Client: The target is nucleoid-associated protein HY524_01085 from a Berkelbacteria bacterium. Its site spans strands, adjoining loops and a helix face, and the binder is an antibody Fv.

Target sequence: MAGMFDQAKALLKAKKVQSELAKTEIEANGGDGLVTVIFTADLKLKSIVIDPSLLAPDEKLTLERLLKESITQALQQAQQIAAEKTKTVMQELGVRIPGL

Starting binder: VH: EVQLLESGGGLVQPGGSLRLSCAASGFTFSKYVMSWVRQAPGKGLEWVSSIRQSGSSTYYADSVKGRFTISRDNSKNTLYLQMNSLRAEDTAVYYCARIVYPNWGNTNEEPVWGQGTTVTVSS VL: QAVLTQPASLSASPGASASLTCTLRSGILVKYRYIYWYQQKPGSPPQYLLRYESDSDKQQGSGVPSRFSGSKDASANAGILLISGLQSEDEADYYCMIHRNRRAVFGGGTKLTVL

Predicted starting complex, target first:
Amino acid sequence: MAGMFDQAKALLKAKKVQSELAKTEIEANGGDGLVTVIFTADLKLKSIVIDPSLLAPDEKLTLERLLKESITQALQQAQQIAAEKTKTVMQELGVRIPGL
Amino acid sequence: EVQLLESGGGLVQPGGSLRLSCAASGFTFSKYVMSWVRQAPGKGLEWVSSIRQSGSSTYYADSVKGRFTISRDNSKNTLYLQMNSLRAEDTAVYYCARIVYPNWGNTNEEPVWGQGTTVTVSS
Amino acid sequence: QAVLTQPASLSASPGASASLTCTLRSGILVKYRYIYWYQQKPGSPPQYLLRYESDSDKQQGSGVPSRFSGSKDASANAGILLISGLQSEDEADYYCMIHRNRRAVFGGGTKLTVL
């Protein structure tokens, strides 16, 4: 069992990783600049920017497709970065997590 | 043949104003997003501004926002750039360019550049 | 932090191939983006070469020889302009460009020298 000092160090490093993930931005694009979607690596949607040309009455299906594609791509990349950074911190700490 | 011809460049003092024009021919001008791109002496290309087909939306680089105004007259096939409060760093060759975005209805059309017009901002 | 990074210069021999890279800033994904390529010779305006998103979504510029081609290196987060069978007239500056958030963004350019 880790001592109380070792548990406090592990918690501080976990908080640092969470802070780093919240600052890591992933930007995905749809329609060659018509849609921009930004996630943070802690899996939060930060922003969506839509070009006004996609707000025309007959552009609904195009807008939905471009949003789905860009959101899916950004989320997948954010998940990959989060997984890799979490794994790296556990290895640096030498902390064993049950089930690993 | 698609052609873009810029004019209106010249020597101007800092704080001065200049208006650039670009005459377009060989295509249906009103169907295309149009842009200005500049190149300072010995430097790379820098996007300046774009305007949508009807003129309803305009976009600016942060370096020129508030000082430059892009406009178009589709009846005259002409693009304009009004440049106010000019600075030494605005010294460049200014190119008129036809921007094509694949999902904007013109997927098989290619970008086209004009010959450029030179703006020099010097005391 | 530049959005697009290109090496400042590259040299290659006549008849060889040159691979010009255009690396996107970390966090800006190259996947699903159109990478536009332009050639510029001294004293002349830029000329459109090609654009590349994927092998199924690309465009060669009118009159551009087939020895110019585009691709991507996903592991490097980069677009690539390949010029095969280099000729002396290929000596020029080469710029990449993307559309980003309703703006056009250029790389700094690569000066290609053919020795």

Consultant: The structures and outcomes here are all predictions, with no affinity measurements behind them. Numbering is sequential along each chain. Binder residues are marked heavy or light, and each design is compared with the parent sequence, the best one so far.

Client: How does light Asn101Leu change affinity?

Consultant: It probably leaves it unchanged. The asparagine grazes target Gly33 and Thr36, while leucine rests against Thr36. That closer contact brings no apparent benefit, so the parent sequence stays.

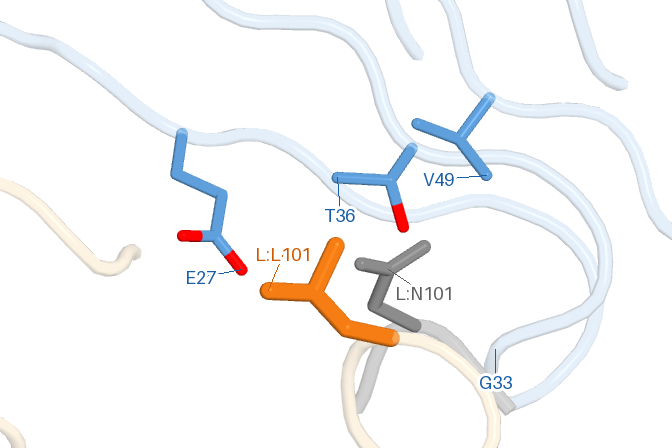
Light Asn101Leu near target Gly33 and Thr36, with the old side chain gray, the new one orange and target residues blue. In every panel, a dashed line is a polar contact in that particular model; the text goes by what most predictions agree on, which may be fewer bonds.

Client: Is light Tyr34Phe a downgrade?

Consultant: No, it is predicted to be a lateral move. Either ring lies against target Asp32, suggesting the hydroxyl is dispensable. Packing is lost between heavy Asn103 and target Gly31, and between light Arg100 and target Glu27, without evident cost. Tyrosine stays.

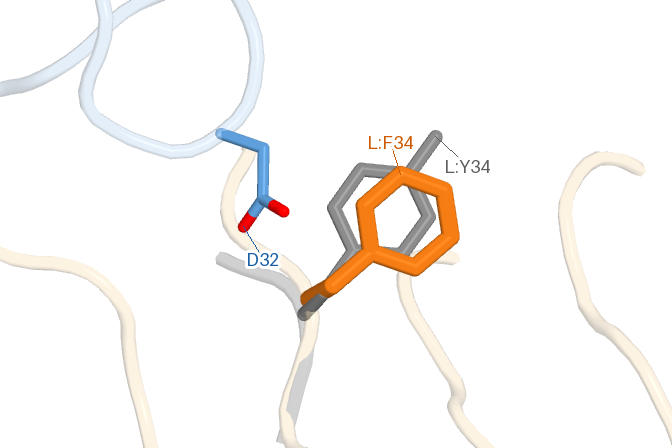
Light Tyr34Phe beside target Asp32.

Client: Is heavy Tyr101Asn going to bind worse?

Consultant: Yes, far worse in the prediction. The tyrosine only brushes target Asp32, and the variant has no reliable placement, so contacts do not explain the loss. Perhaps the ring supports the shape of CDR-H3.

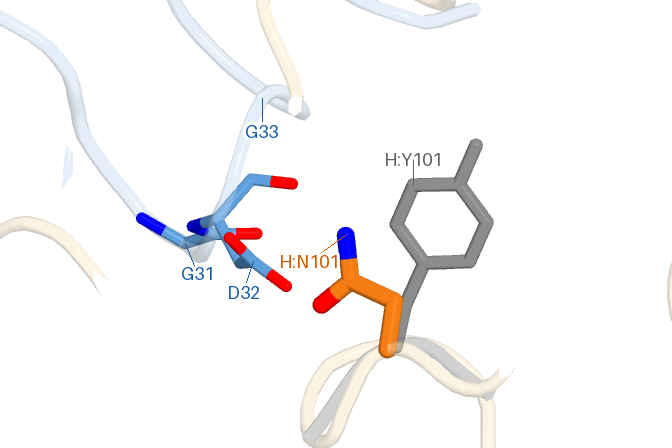
Heavy Tyr101Asn overlaid on the parent's pose, near target Gly31, Asp32 and Gly33.

Client: Does light Arg100Lys bind more tightly or more loosely?

Consultant: Much more loosely, as modelled. This CDR-L3 arginine lies against target Glu27 and forms a salt bridge with it. Lysine keeps the charge, yet yields no dependable bound structure, which suggests that arginine's reach and flat guanidinium group matter.

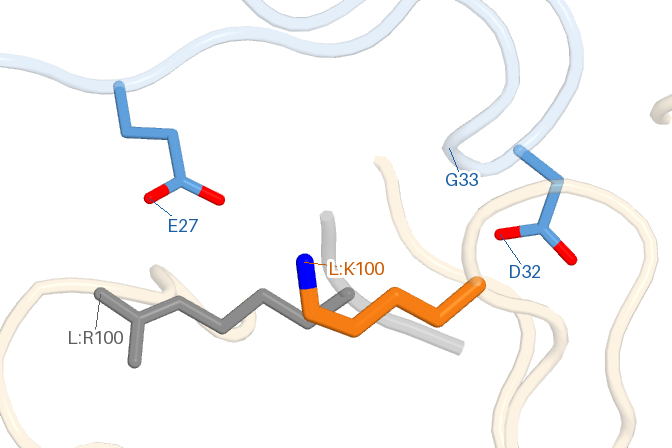
Light Arg100Lys with target Glu27, Asp32 and Gly33.

Client: Does light Asn101Ile cost us anything?

Consultant: Yes, predicted binding weakens. The asparagine's faint contact with target Gly33 and Thr36 gives way to an uncertain pose. Since leucine is tolerated, isoleucine's branching next to the backbone may be the difficulty.

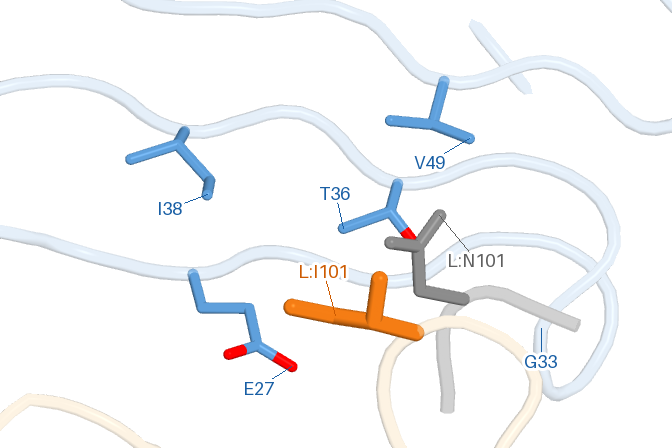
Light Asn101Ile near target Gly33, Thr36 and Val49.

Client: How does light Arg100Leu affect the favourability of binding?

Consultant: It is computed to fall sharply. Leucine cannot replace the salt bridge to target Glu27, and the design cannot be placed with confidence. A hydrocarbon chain alone seems insufficient here.

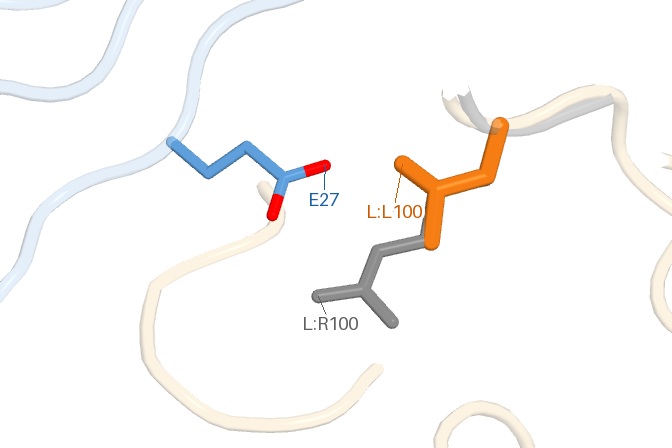
Light Arg100Leu overlaid on the parent's pose, beside target Glu27.

Client: What does light Arg102Gln do to affinity?

Consultant: It probably lowers it greatly. The arginine sits against target Asp51, whereas the glutamine design has no trustworthy pose. Losing a positive charge beside that acid is a plausible cause, although the modelled contact is packing rather than a salt bridge.

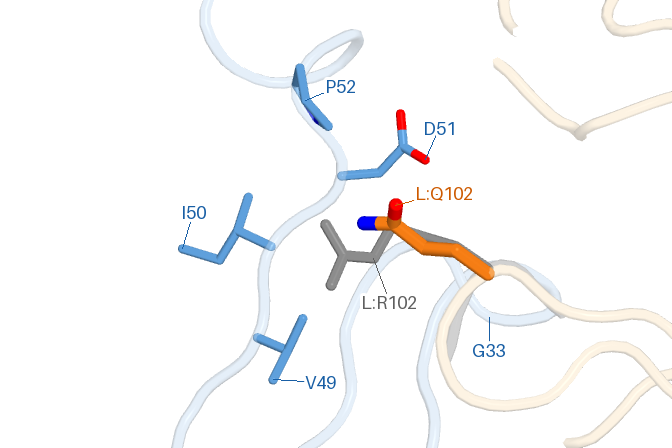
Light Arg102Gln near target Val49, Asp51 and Pro52.

Client: Should light Gly27Arg count as a downgrade?

Consultant: Yes, a predicted downgrade. This CDR-L1 glycine makes a backbone-to-backbone hydrogen bond with target Glu27, and with arginine the placement becomes doubtful. Glycine may permit a backbone shape that suits pairing with the target strand.

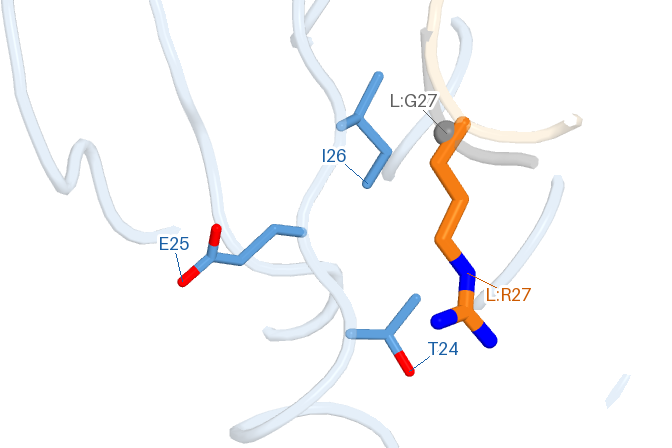
Light Gly27Arg alongside target Thr24, Glu25 and Ile26.

Client: Will light Tyr32Leu bind worse?

Consultant: No, it is expected to bind better. Tyrosine leans on target Gln73, while leucine meets both Gln73 and Glu69, a helical turn apart. The smaller aliphatic group may fit more snugly against the carbon stretches of those polar side chains. This design becomes the parent sequence.

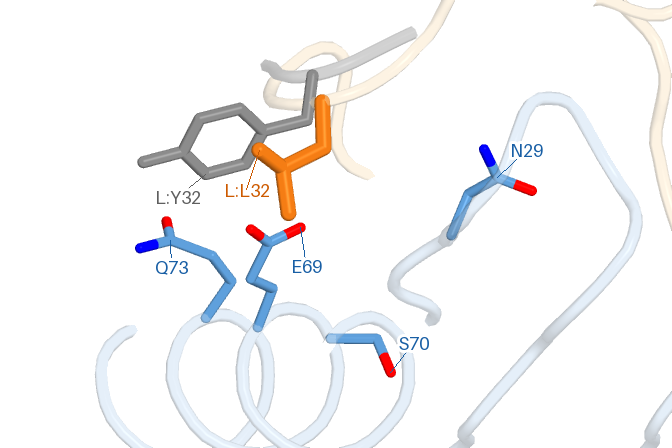
Light Tyr32Leu with target Asn29, Glu69, Ser70 and Gln73.

Client: Does heavy Asn103Met make binding tighter or looser?

Consultant: Tighter, by prediction. In the parent sequence, this CDR-H3 asparagine only skims target Gly31 and Leu34. Methionine settles against both, and neighbouring heavy Trp104 gains contact with target Ser53. A longer, flexible, nonpolar side chain seems suited to the patch around Leu34. The edit is carried forward.

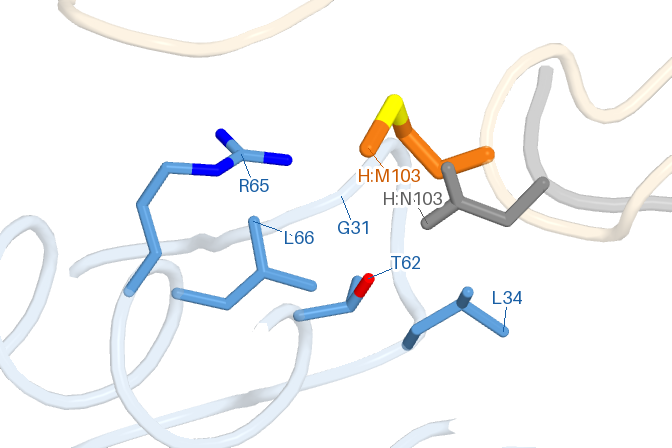
Heavy Asn103Met near target Gly31, Leu34 and Leu66.

Client: Is there a binding cost to light Arg33Asn?

Consultant: No, it gains predicted binding. Arginine forms a salt bridge with target Glu27 and touches target Asn29. Asparagine gives up the bridge, keeps the Asn29 packing and adds a hydrogen bond there. Light Leu32 also picks up target Ser70, while light Lys31 loses target Gln73. The short amide may let CDR-L1 seat better. This edit joins the other two in the parent sequence.

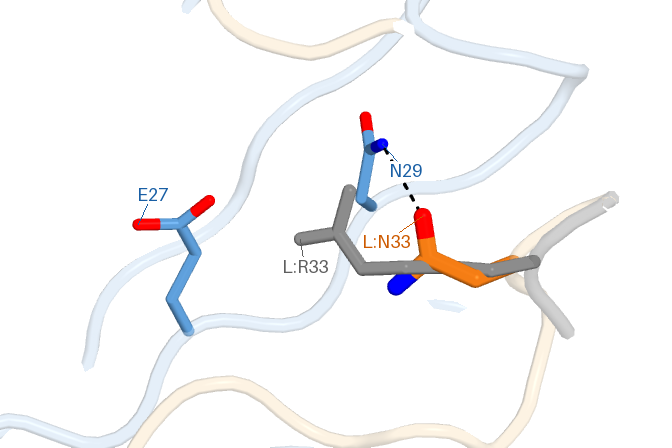
Light Arg33Asn beside target Glu27 and Asn29.

Client: What happens to the favourability of binding with light Asn33Asp?

Consultant: It drops steeply in the prediction. Aspartate loses the hydrogen bond to target Asn29 and scarcely reaches that residue, and light Leu32 loses target Glu69. Although similar in size to asparagine, its side chain lacks a hydrogen bond donor and may be repelled by nearby target Glu27.

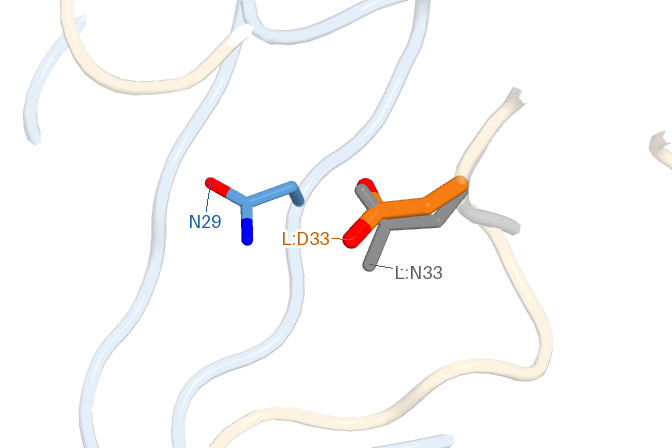
Light Asn33Asp beside target Asn29.

Client: How does affinity respond to light Leu29Asp?

Consultant: It probably falls a long way. The leucine nestles among target Ile26, Gln73 and Gln77, while its backbone hydrogen-bonds to that of target Glu27. The aspartate design finds no convincing pose, likely because burying a charge between strand and helix is costly.

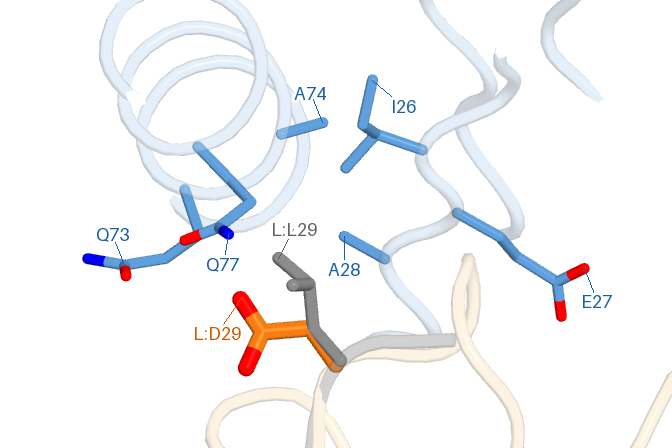
Light Leu29Asp overlaid on the parent's pose, near target Ile26, Glu27, Gln73 and Gln77.

Client: Is heavy Trp104Phe a step down from the parent sequence?

Consultant: No, essentially a sideways step, as computed. Tryptophan contacts target Leu34; phenylalanine keeps that contact and adds target Ser53, Leu54 and Glu59. Either aromatic seems adequate, and the wider contact brings no clear gain. Tryptophan stays.

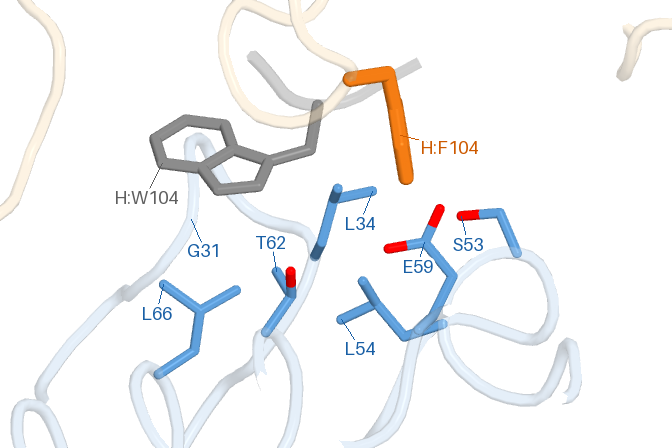
Heavy Trp104Phe among target Leu34, Ser53, Leu54 and Glu59.

Client: Is light Leu32Tyr going to bind worse?

Consultant: Yes, it is predicted to be far worse. Restoring tyrosine keeps target Gln73 but gives up Glu69 and Ser70. The gap is wider than in the earlier comparison of these side chains, perhaps because leucine now has the Ser70 contact to lose too.

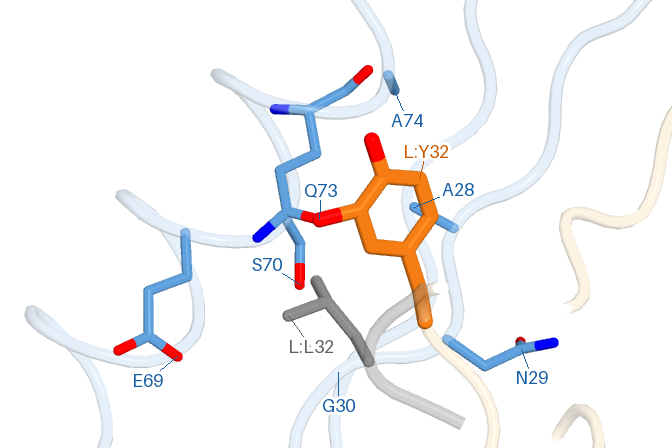
Light Leu32Tyr with target Glu69, Ser70 and Gln73.

Client: Does light Arg100Gln hold the target more tightly or more loosely?

Consultant: Far more loosely, according to the prediction. The salt bridge to target Glu27 disappears, and glutamine makes only glancing contact with target Glu27 and Asn29. Taken with lysine and leucine, this suggests the position needs both arginine's charge and its shape.

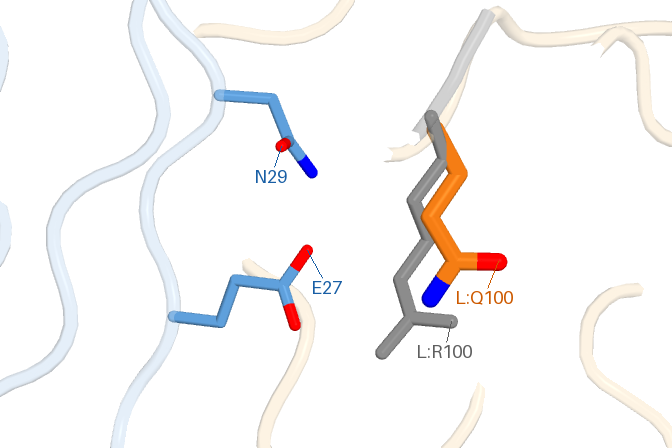
Light Arg100Gln beside target Glu27 and Asn29.

Client: Does light Leu32Trp cost anything in binding?

Consultant: Yes, the predicted cost is large. Tryptophan leaves target Glu69 and Ser70, lies against Ile26, Glu27, Ala28, Gln73 and Ala74, and hydrogen-bonds to Gln73. The pose shifts, however, and light Leu29 loses its packing with target Ile26 and Gln73 and its backbone bond to Glu27. The bulky ring appears to make its contacts by displacing an anchor.

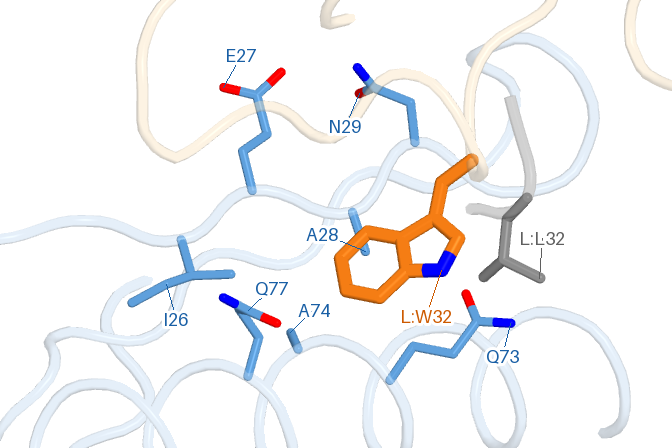
Light Leu32Trp among target Ile26, Glu27, Ala28, Gln73 and Ala74.

Client: Which design ranks highest overall?

Consultant: The one combining light Tyr32Leu, heavy Asn103Met and light Arg33Asn. It is predicted to bind far better than the starting binder, and its interface is modelled with confidence.

Final binder: VH: EVQLLESGGGLVQPGGSLRLSCAASGFTFSKYVMSWVRQAPGKGLEWVSSIRQSGSSTYYADSVKGRFTISRDNSKNTLYLQMNSLRAEDTAVYYCARIVYPMWGNTNEEPVWGQGTTVTVSS VL: QAVLTQPASLSASPGASASLTCTLRSGILVKLNYIYWYQQKPGSPPQYLLRYESDSDKQQGSGVPSRFSGSKDASANAGILLISGLQSEDEADYYCMIHRNRRAVFGGGTKLTVL

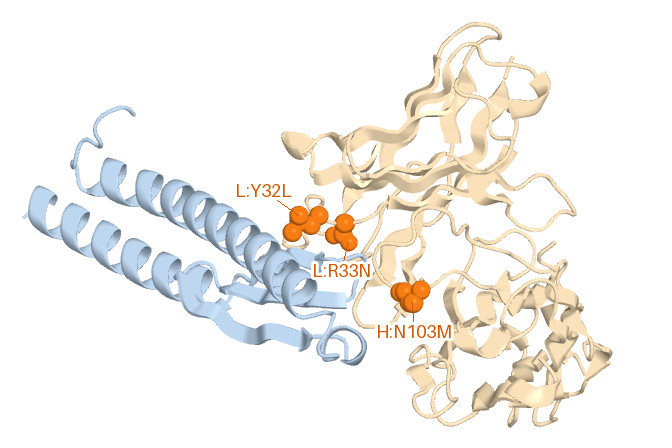
The whole final complex, with the target pale blue, the binder pale orange and the side chains that differ from the start as orange spheres.

Client: What does this target want from a binder?

Consultant: The predictions favour an interface carried mainly by the light chain. Light Gly27 and Leu29 pair their backbones with target Glu27, while leucines at light 29 and 32 rest against the helix around target Gln73. Light 33 does best with a short neutral amide bonded to target Asn29, and light 100 and 102 with arginines facing target Glu27 and Asp51. Light Tyr36 and His99 hydrogen-bond to target Asp32, and heavy Arg52 forms a salt bridge with target Asp51, though no edit tests those three.

In CDR-H3, the models prefer tyrosine at heavy 101 and nonpolar methionine at heavy 103. Heavy 104 and light 34 each accept either aromatic tried. The predictions argue against aspartate at light 29 or 33, large rings at light 32, arginine at light 27, isoleucine at light 101, and replacing light Arg100, even with lysine. Extra contacts appear to be a poor trade when they disturb the backbone pairing with the target strand.